# Mutating a minibinder against a CBS-domain protein

The starting design is a 64-residue minibinder whose three helices settle against a largely helical patch on the target, a putative signal-transduction protein with CBS domains from Thermoproteaceae.

Target sequence: MEVGTLVRKNPIVLKHDGTILEAIQLMAKHNVGVLPIVDGEGRPLGVISERHVIKALAAGVPLDRPALEVARRELVTVMPDANVYDALLEMRRRGVRHVLVVDRDGRLIGVLSIRDFMREDVLAYIGFQAWQPPDVGGPEIMSL

Starting binder sequence: QEEEEEESEEELRRRFRRLLIRLFRKSGLSEEEAERLADFLEGRFSPDEMREFVRLVEEREREQ

The predicted pose of the binder on its target:
């Protein structure tokens, strides 16, 4: 099962000069918890989440500041042909809740969140990959 | 902490929402927009995350 089967294409994005306020307004409008921030060619520069916004609010950061100022700049990306089980393991290894799906030119295709793995068929696939009777099999990365 | 009585999750959520609205209003948003964004955020955080937010805001405000 490939990542491209999970990801919705044409993600809601923030332009590179977007503000923190614009980010949270866009999240609320489209009911999304994360926005990739992209350049004029659709290449990701960062990711801002609702958690970044909350931390900025708590710290008293003006909301008219650039979203990139509080965004995650170290991107975690996968190709659409990546295995969904491997993608989940990478997310856990990197401690991230979202990964960016990019094409071979580095242009954003979509965003994959932990919640996208909660589909019944995805969970069945992941559980099948991890389970081995009568023992647990491979490394701890095979368990949920 | 001393005598911190267990705040119910409902009371915590209400406090979290009030703080969000106040901070959005301070940033220049209308009451209606502040409430909309606070409602959106209220449903997306765990009680522990809400407690951390409240603590951080109150700590900053004590420092002025």
């Amino acid at each position: 099962m490939e990542v491209g089967t999970l990801v919705r294409k044409n993600p809601i994005v923030l332009k590179h000069d977007g503000t923190i306020l614009e980010a949270i307004q866009l999240m609320a409008k489209h009911n999304v918890g994360v926005l990739p921030i992209v350049d004029g060619e659709g290449r990701p520069l960062g990711v801002i989440s609702e958690r970044h916004v909350i931390k900025a609010l708590a710290a008293g950061v003006p909301l008219d500041r650039p979203a990139l100022e509080v965004a995650r700049r170290e991107l975690v990306t996968v190709m659409p042909d990546a295995n969904v089980y491997d993608a989940l393991l990478e997310m856990r290894r990197r401690g991230v809740r979202h990964v960016l799906v990019v094409d071979r030119d580095g242009r954003l295709i979509g965003v994959l969140s932990i919640r996208d793995f909660m589909r019944e068929d995805v969970l069945a696939y992941i559980g099948f990959q991890a389970w081995q009777p009568p023992d647990v099999g491979g490394p701890e990365i095979m368990s949920l | 902490q001393e005598e911190e009585e267990e705040e119910s999750e409902e009371e915590l959520r209400r406090r979290f929402r009030r703080l969000l609205i106040r901070l959005f209003r301070k940033s220049g948003l209308s009451e209606e927009e502040a409430e909309r964004l606070a409602d959106f955020l209220e449903g997306r955080f765990s009680p522990d995350e809400m407690r951390e937010f409240v603590r951080l805001v109150e700590e900053r405000e004590r420092e002025q």

None of these binders has been made or tested; all structures and binding effects are predictions.

In the binder's first helix, F16 meets target I54, while L23, F24 and S27 cover target L57 and L63. Binder L29, in the following loop, touches target L21. The second helix gathers L37, F40 and L41 around target I24, and its R44 pairs with target E50. Binder F45, in the next loop, lies against target E50, R51 and I54. In the third helix, E49 pairs with target R51, and F53, L56, V57 and R60 surround target A58.

Each round mutates the best design so far and is judged against it. Mutations always refer to the binder.

1. Should L37S with R60L be avoided? Yes, predicted binding drops sharply. Binder L37 rests on target I24 and Q25, while binder R60 hydrogen-bonds to the backbone of target A58. Serine offers little nonpolar surface, and a leucine side chain cannot make that bond. Either loss could explain why the variant has no reliable placement on the target.

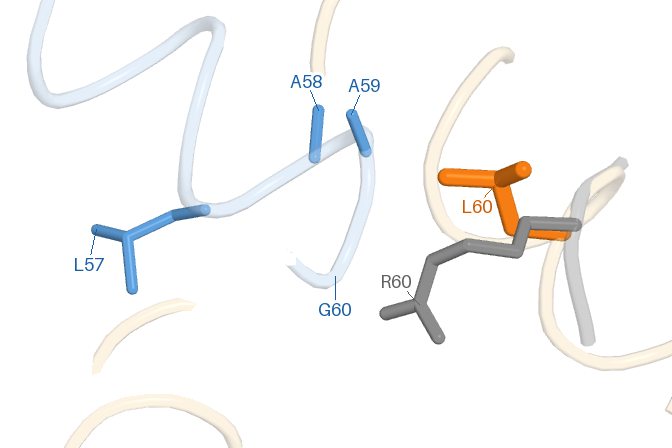
R60L near target L57, A58, A59 and G60, overlaid on the earlier pose, with the old side chain gray, the new one orange and target residues blue. Throughout, dashed lines are the polar contacts of just the one model drawn; some don't hold up in repeat predictions, and the text doesn't count them.

2. Before L23K and L37A go on the order sheet, do they hurt binding? Yes, binding is predicted to suffer badly. The original leucines cover target L57 and I24, and the variant finds no convincing fit. Lysine brings a charge to a nonpolar contact and alanine probably leaves a gap, but their effects cannot be separated.

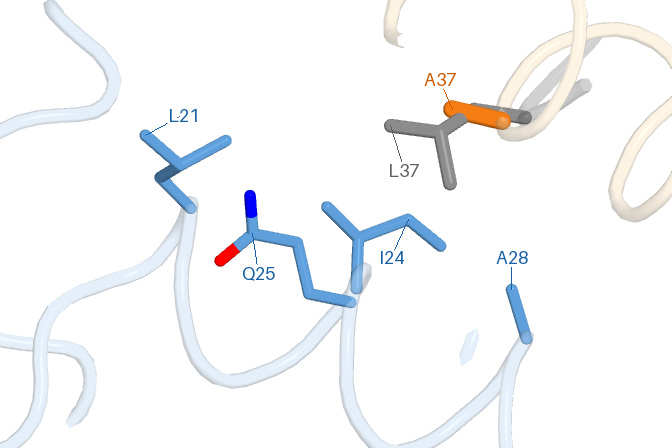
L37A beside target L21, I24, Q25 and A28.

3. Which direction does affinity move with L23M and R44N? Steeply downward, in the prediction. Binder R44 makes a salt bridge to target E50 and a hydrogen bond to target N31. The shorter, neutral asparagine cannot keep the bridge, and methionine may fit target L57 differently. With the variant's position uncertain, either could be responsible.

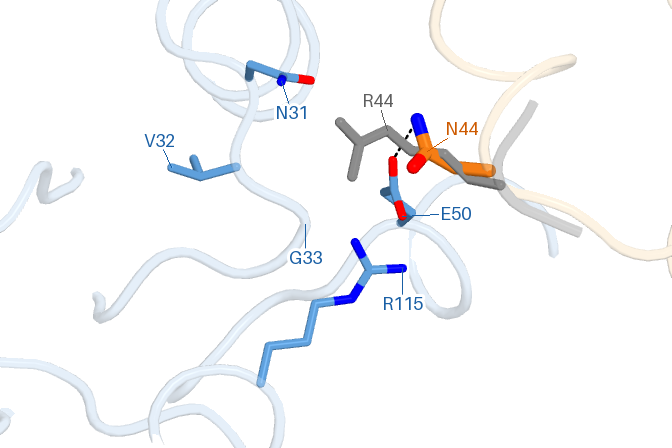
R44N with target N31, E50 and R115.

4. Would S27R hurt the binder's grip on the target? Yes, it would greatly weaken predicted binding. The small serine sits against target L63, and with arginine no dependable arrangement emerges. A long, charged side chain is plausibly hard to accommodate beside that leucine.

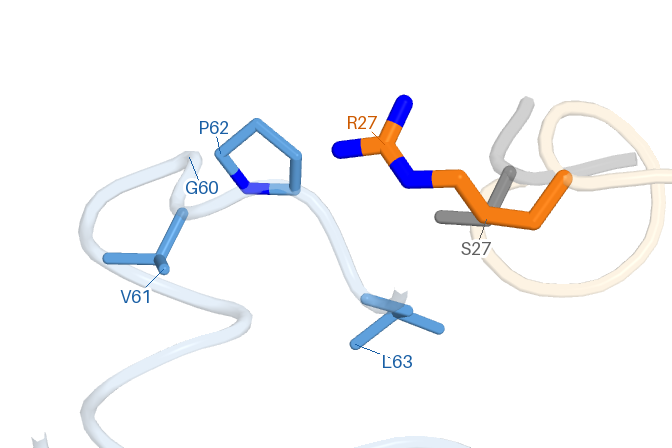
S27R near target G60, V61, P62 and L63.

5. Is S8P with F40E a pair to avoid? Yes, computed binding falls a long way. Binder F40 spreads over target I24, M27, A28 and N31, whereas binder S8 has no lasting contact. The variant cannot be placed with confidence. Glutamate removes a broad aromatic surface, though proline might also disturb the first helix.

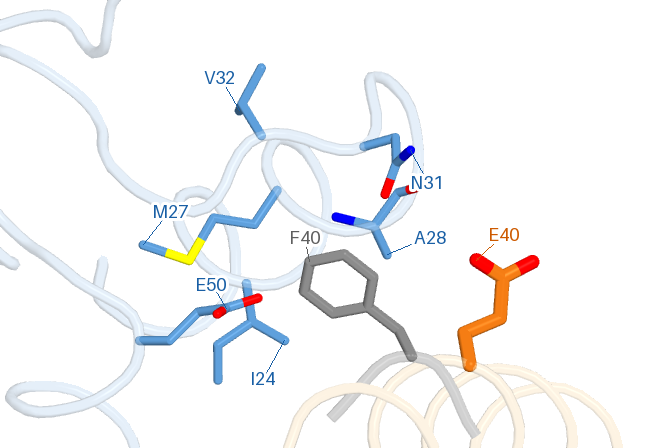
F40E among target I24, M27, A28, N31 and E50.

6. Before we order L37Y with R44E, does the pair harm binding? Yes, severely, by prediction. No clear bound arrangement remains. Glutamate puts a negative charge where arginine pairs with the negative target E50, and tyrosine may be too bulky for leucine's place on target I24. Any attraction to nearby target R115 appears insufficient to compensate.

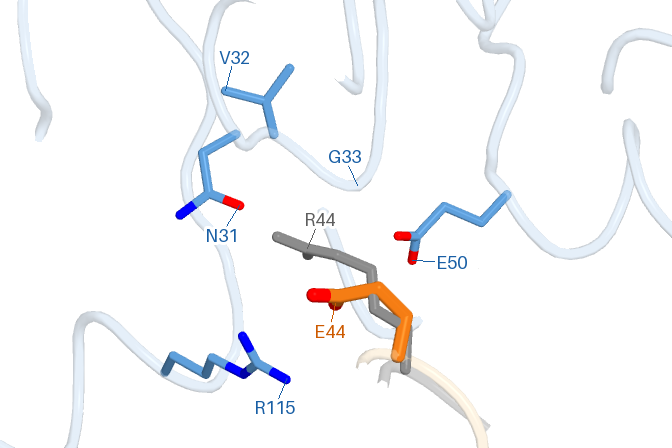
R44E with target N31, E50 and R115.

7. Which way does affinity go with L37N? Downward, according to the prediction. Asparagine still touches target I24 but loses leucine's contact with target Q25, and binder F24 now reaches target I24 as well. The polar amide seems a poorer partner for this surface than leucine's hydrocarbon.

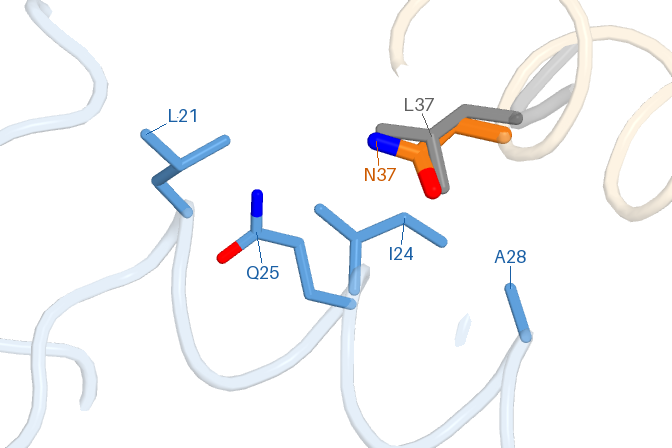
L37N beside target L21, I24, Q25 and A28.

8. Would L29Y loosen the binder's hold? Yes, modelled binding is much weaker. The loop leucine nestles against target L21, and the tyrosine variant has no settled position. A large, rigid ring may not fit at this turn between helices.

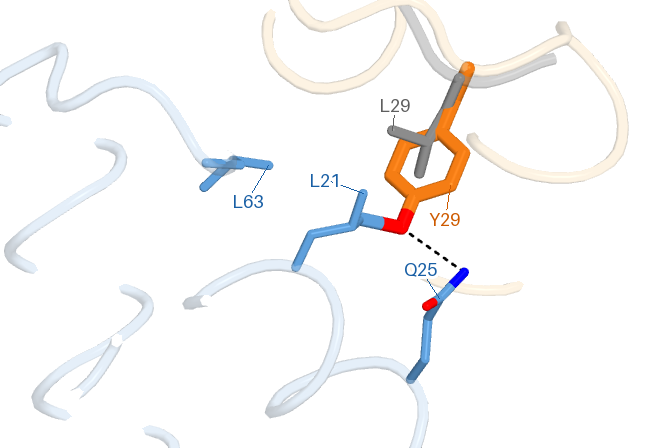
L29Y near target L21, Q25 and L63.

9. Should we steer clear of F16Y with F53M? Yes, expected binding drops heavily. Both phenylalanines touch target I54, and binder F53 extends to target L57 and A58. Adding a hydroxyl to one ring and replacing the other with a flexible chain leaves no trustworthy fit. Either change could upset this nonpolar cluster.

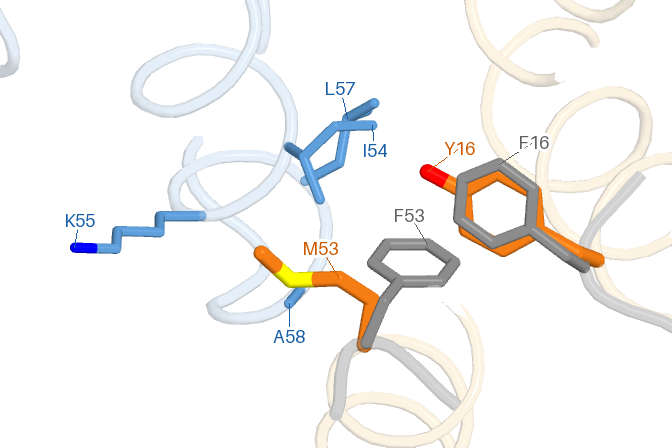
F16Y and F53M with target I54, K55, L57 and A58.

10. Before L37P and L41I are ordered, do they cost any binding? Yes, the predicted cost is large. Both leucines lean on target I24 from the second helix, and the variant's placement is unresolved. Proline tends to break helices, and isoleucine branches closer to the backbone than leucine, so both helix shape and packing may suffer.

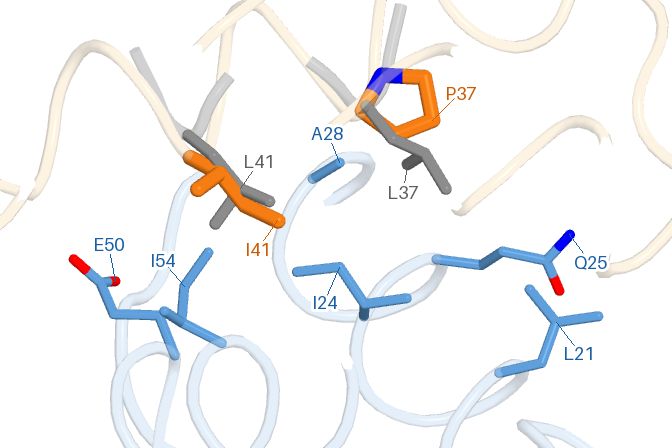
L37P and L41I overlaid on the earlier pose, near target I24, Q25, E50 and I54.

11. In which direction does affinity move with L19N? Upward, in the prediction, so this becomes the best design so far and N19 is carried forward. Neither leucine nor asparagine at this first-helix position keeps contact with the target. Elsewhere, binder R60 gains a hydrogen bond to the backbone of target L57. The benefit may be indirect, but the contacts do not show how it arises.

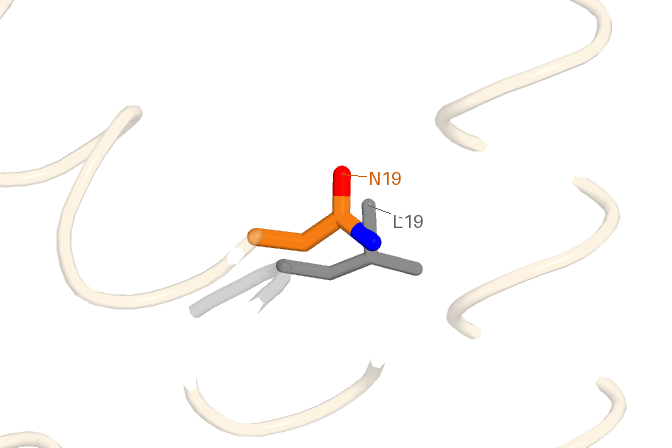
L19N, with no target residue close enough to draw.

12. Would F53Y hurt the binder's grip? Yes, predicted binding weakens greatly. Tyrosine only adds a hydroxyl to the ring lying on target I54, L57 and A58, yet the variant no longer docks convincingly. That nonpolar patch probably lacks either room or a hydrogen-bond partner for it.

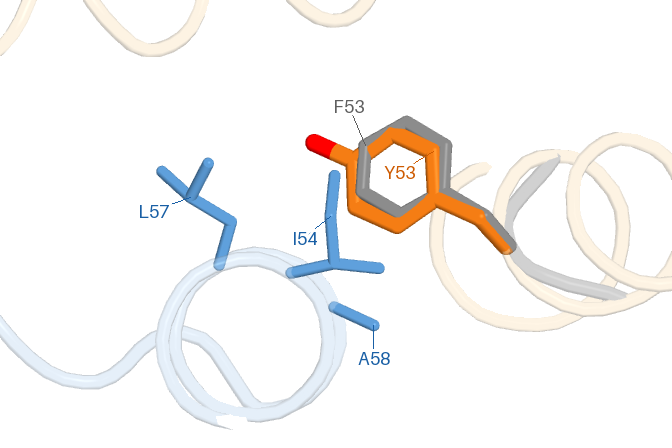
F53Y overlaid on the earlier pose, with target I54, L57 and A58.

13. Should L29M be avoided? Yes, computed binding drops steeply. Methionine is hydrophobic, like the leucine that meets target L21, but it gives no reliable complex. Together with L29Y, this suggests that shape matters here and that a longer side chain fits poorly.

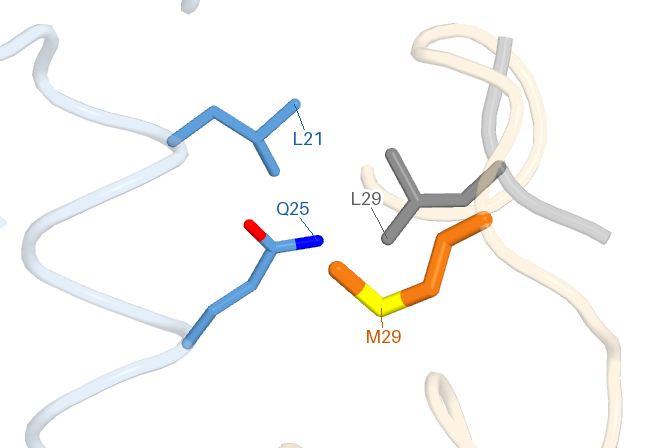
L29M near target L21 and Q25.

14. Before L37T joins the order, does it hurt binding? Yes, binding is expected to suffer greatly. Leucine's contacts with target I24 and Q25 give way to an uncertain placement. Threonine is shorter, more polar and less comfortable in a helix, any of which could contribute.

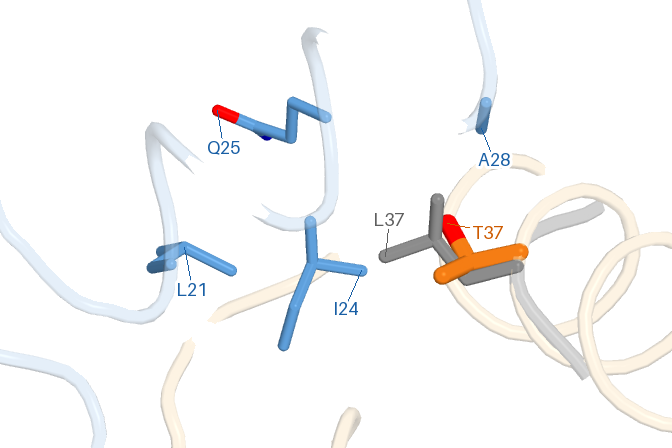
L37T beside target L21, I24, Q25 and A28.

15. Where does affinity go with F40E alone? Far downward, by prediction. Without the ring across target I24, M27, A28 and N31, the binder has no well-defined seat. This mutation is therefore damaging even without S8P, probably because it puts a charge on a mostly nonpolar surface near target E50.

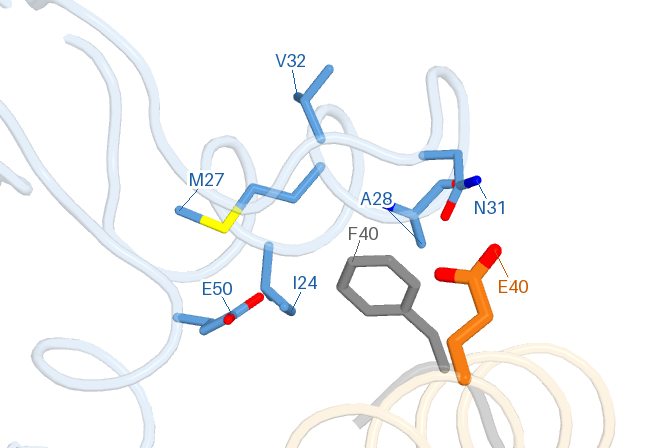
F40E overlaid on the earlier pose, among target I24, M27, A28, N31 and E50.

16. Would S27A with L29V weaken the binder's hold? No, the pair improves predicted binding, and both join N19 in the best design so far. Alanine keeps the contact with target L63, and valine the one with target L21. Binder L41 now also reaches target I54, while binder R60 loses its hydrogen bond to the backbone of target L57. Compact nonpolar side chains may let the helices settle better, though neither mutation can be credited alone.

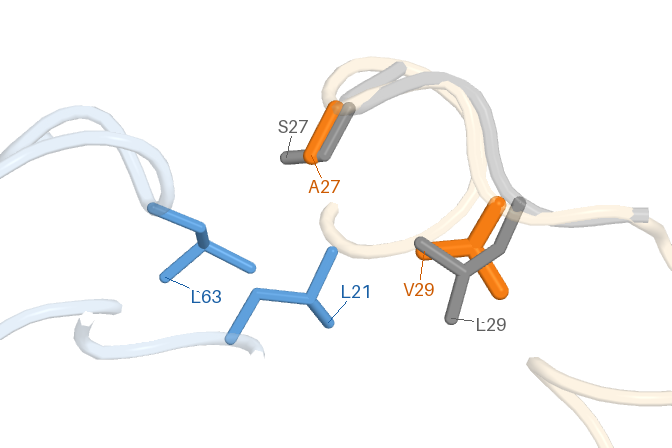
S27A and L29V with target L21 and L63.

17. Should L56E be avoided? Not necessarily; it is predicted to be about neutral, and L56 stays. Glutamate touches target A58 just as leucine does. Its carbon stem may supply the contact while its charge faces water.

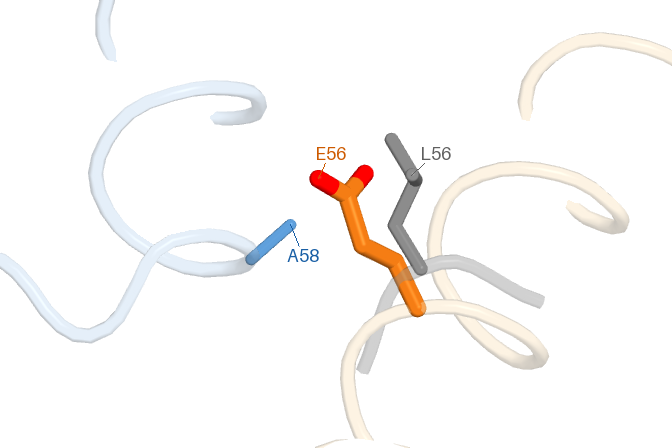
L56E beside target A58.

18. Before L37E goes on the order sheet, does it harm binding? Yes, modelled binding suffers badly. Where leucine covers target I24 and Q25, glutamate yields no credible fit. The likely problem is a charge in a sheltered spot, consistent with the preference for leucine over asparagine and threonine here.

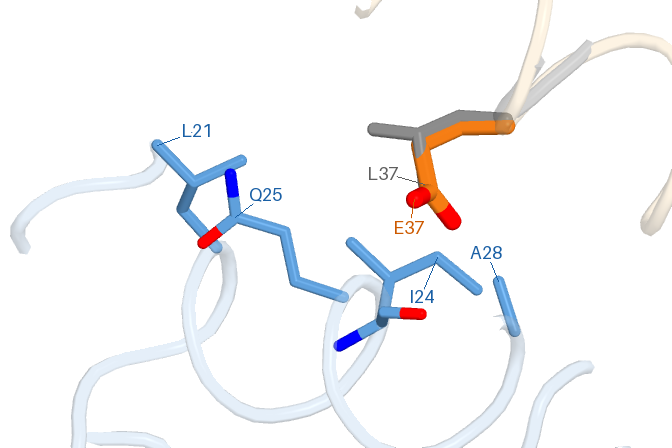
L37E overlaid on the earlier pose, beside target L21, I24, Q25 and A28.

19. Which direction does affinity take with F53V? Sharply downward, in the prediction. Valine keeps the contact with target I54 but loses target L57 and A58, and binder F16 also comes away from target I54. The larger ring appears both to span this patch and to support its neighbour.

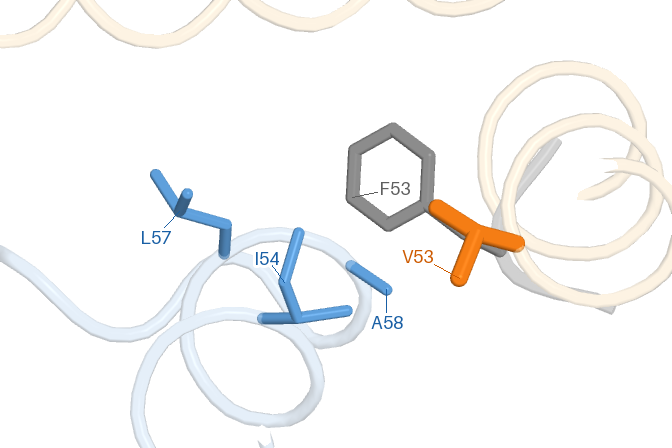
F53V with target I54, L57 and A58.

The best design overall comes from round 16 and carries L19N, S27A and L29V. It is predicted to bind far better than the start, and its interface is modelled with confidence.

Final binder sequence: QEEEEEESEEELRRRFRRNLIRLFRKAGVSEEEAERLADFLEGRFSPDEMREFVRLVEEREREQ

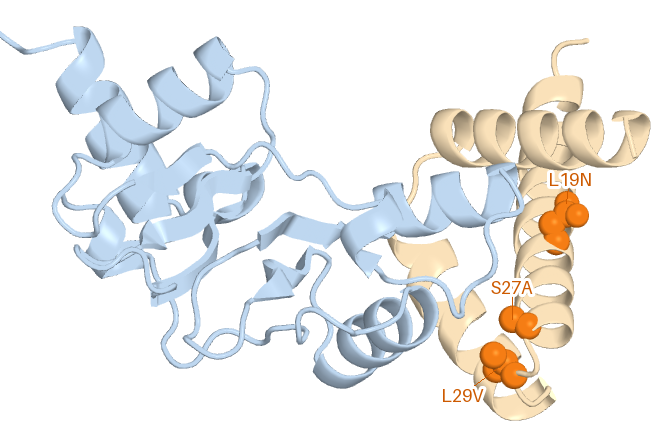
The final complex, with the target pale blue, the binder pale orange and the side chains changed by L19N, S27A and L29V as orange spheres.

The predictions favor a binder that covers the target's nonpolar patches with closely fitting hydrophobic side chains. The clearest cases are binder L37 on target I24 and Q25, binder F40 across target I24, M27 and A28, and binder F53 across target I54, L57 and A58. Binder F16, L23, F24, L41 and F45 complete this surface, although none is mutated on its own. Near target L63 and L21, the favored pair is compact: alanine at binder position 27 and valine at 29. Away from the interface, asparagine is preferred to leucine at binder position 19, for unclear reasons.

Polar contacts border this core in the final model. Binder R44 pairs with target E50 and N31, binder E49 with target R51, binder E33 with target Q25, and binder R60 with the backbone of target A58. They are reasonable to keep, though their separate contributions are unknown.

On the binder, the predictions argue against polar or charged replacements at 37, glutamate at 40, valine or tyrosine at 53, arginine at 27, and methionine or tyrosine at 29. Position 56 accepts glutamate with little predicted change, so the cost of a charge seems to depend on where it sits.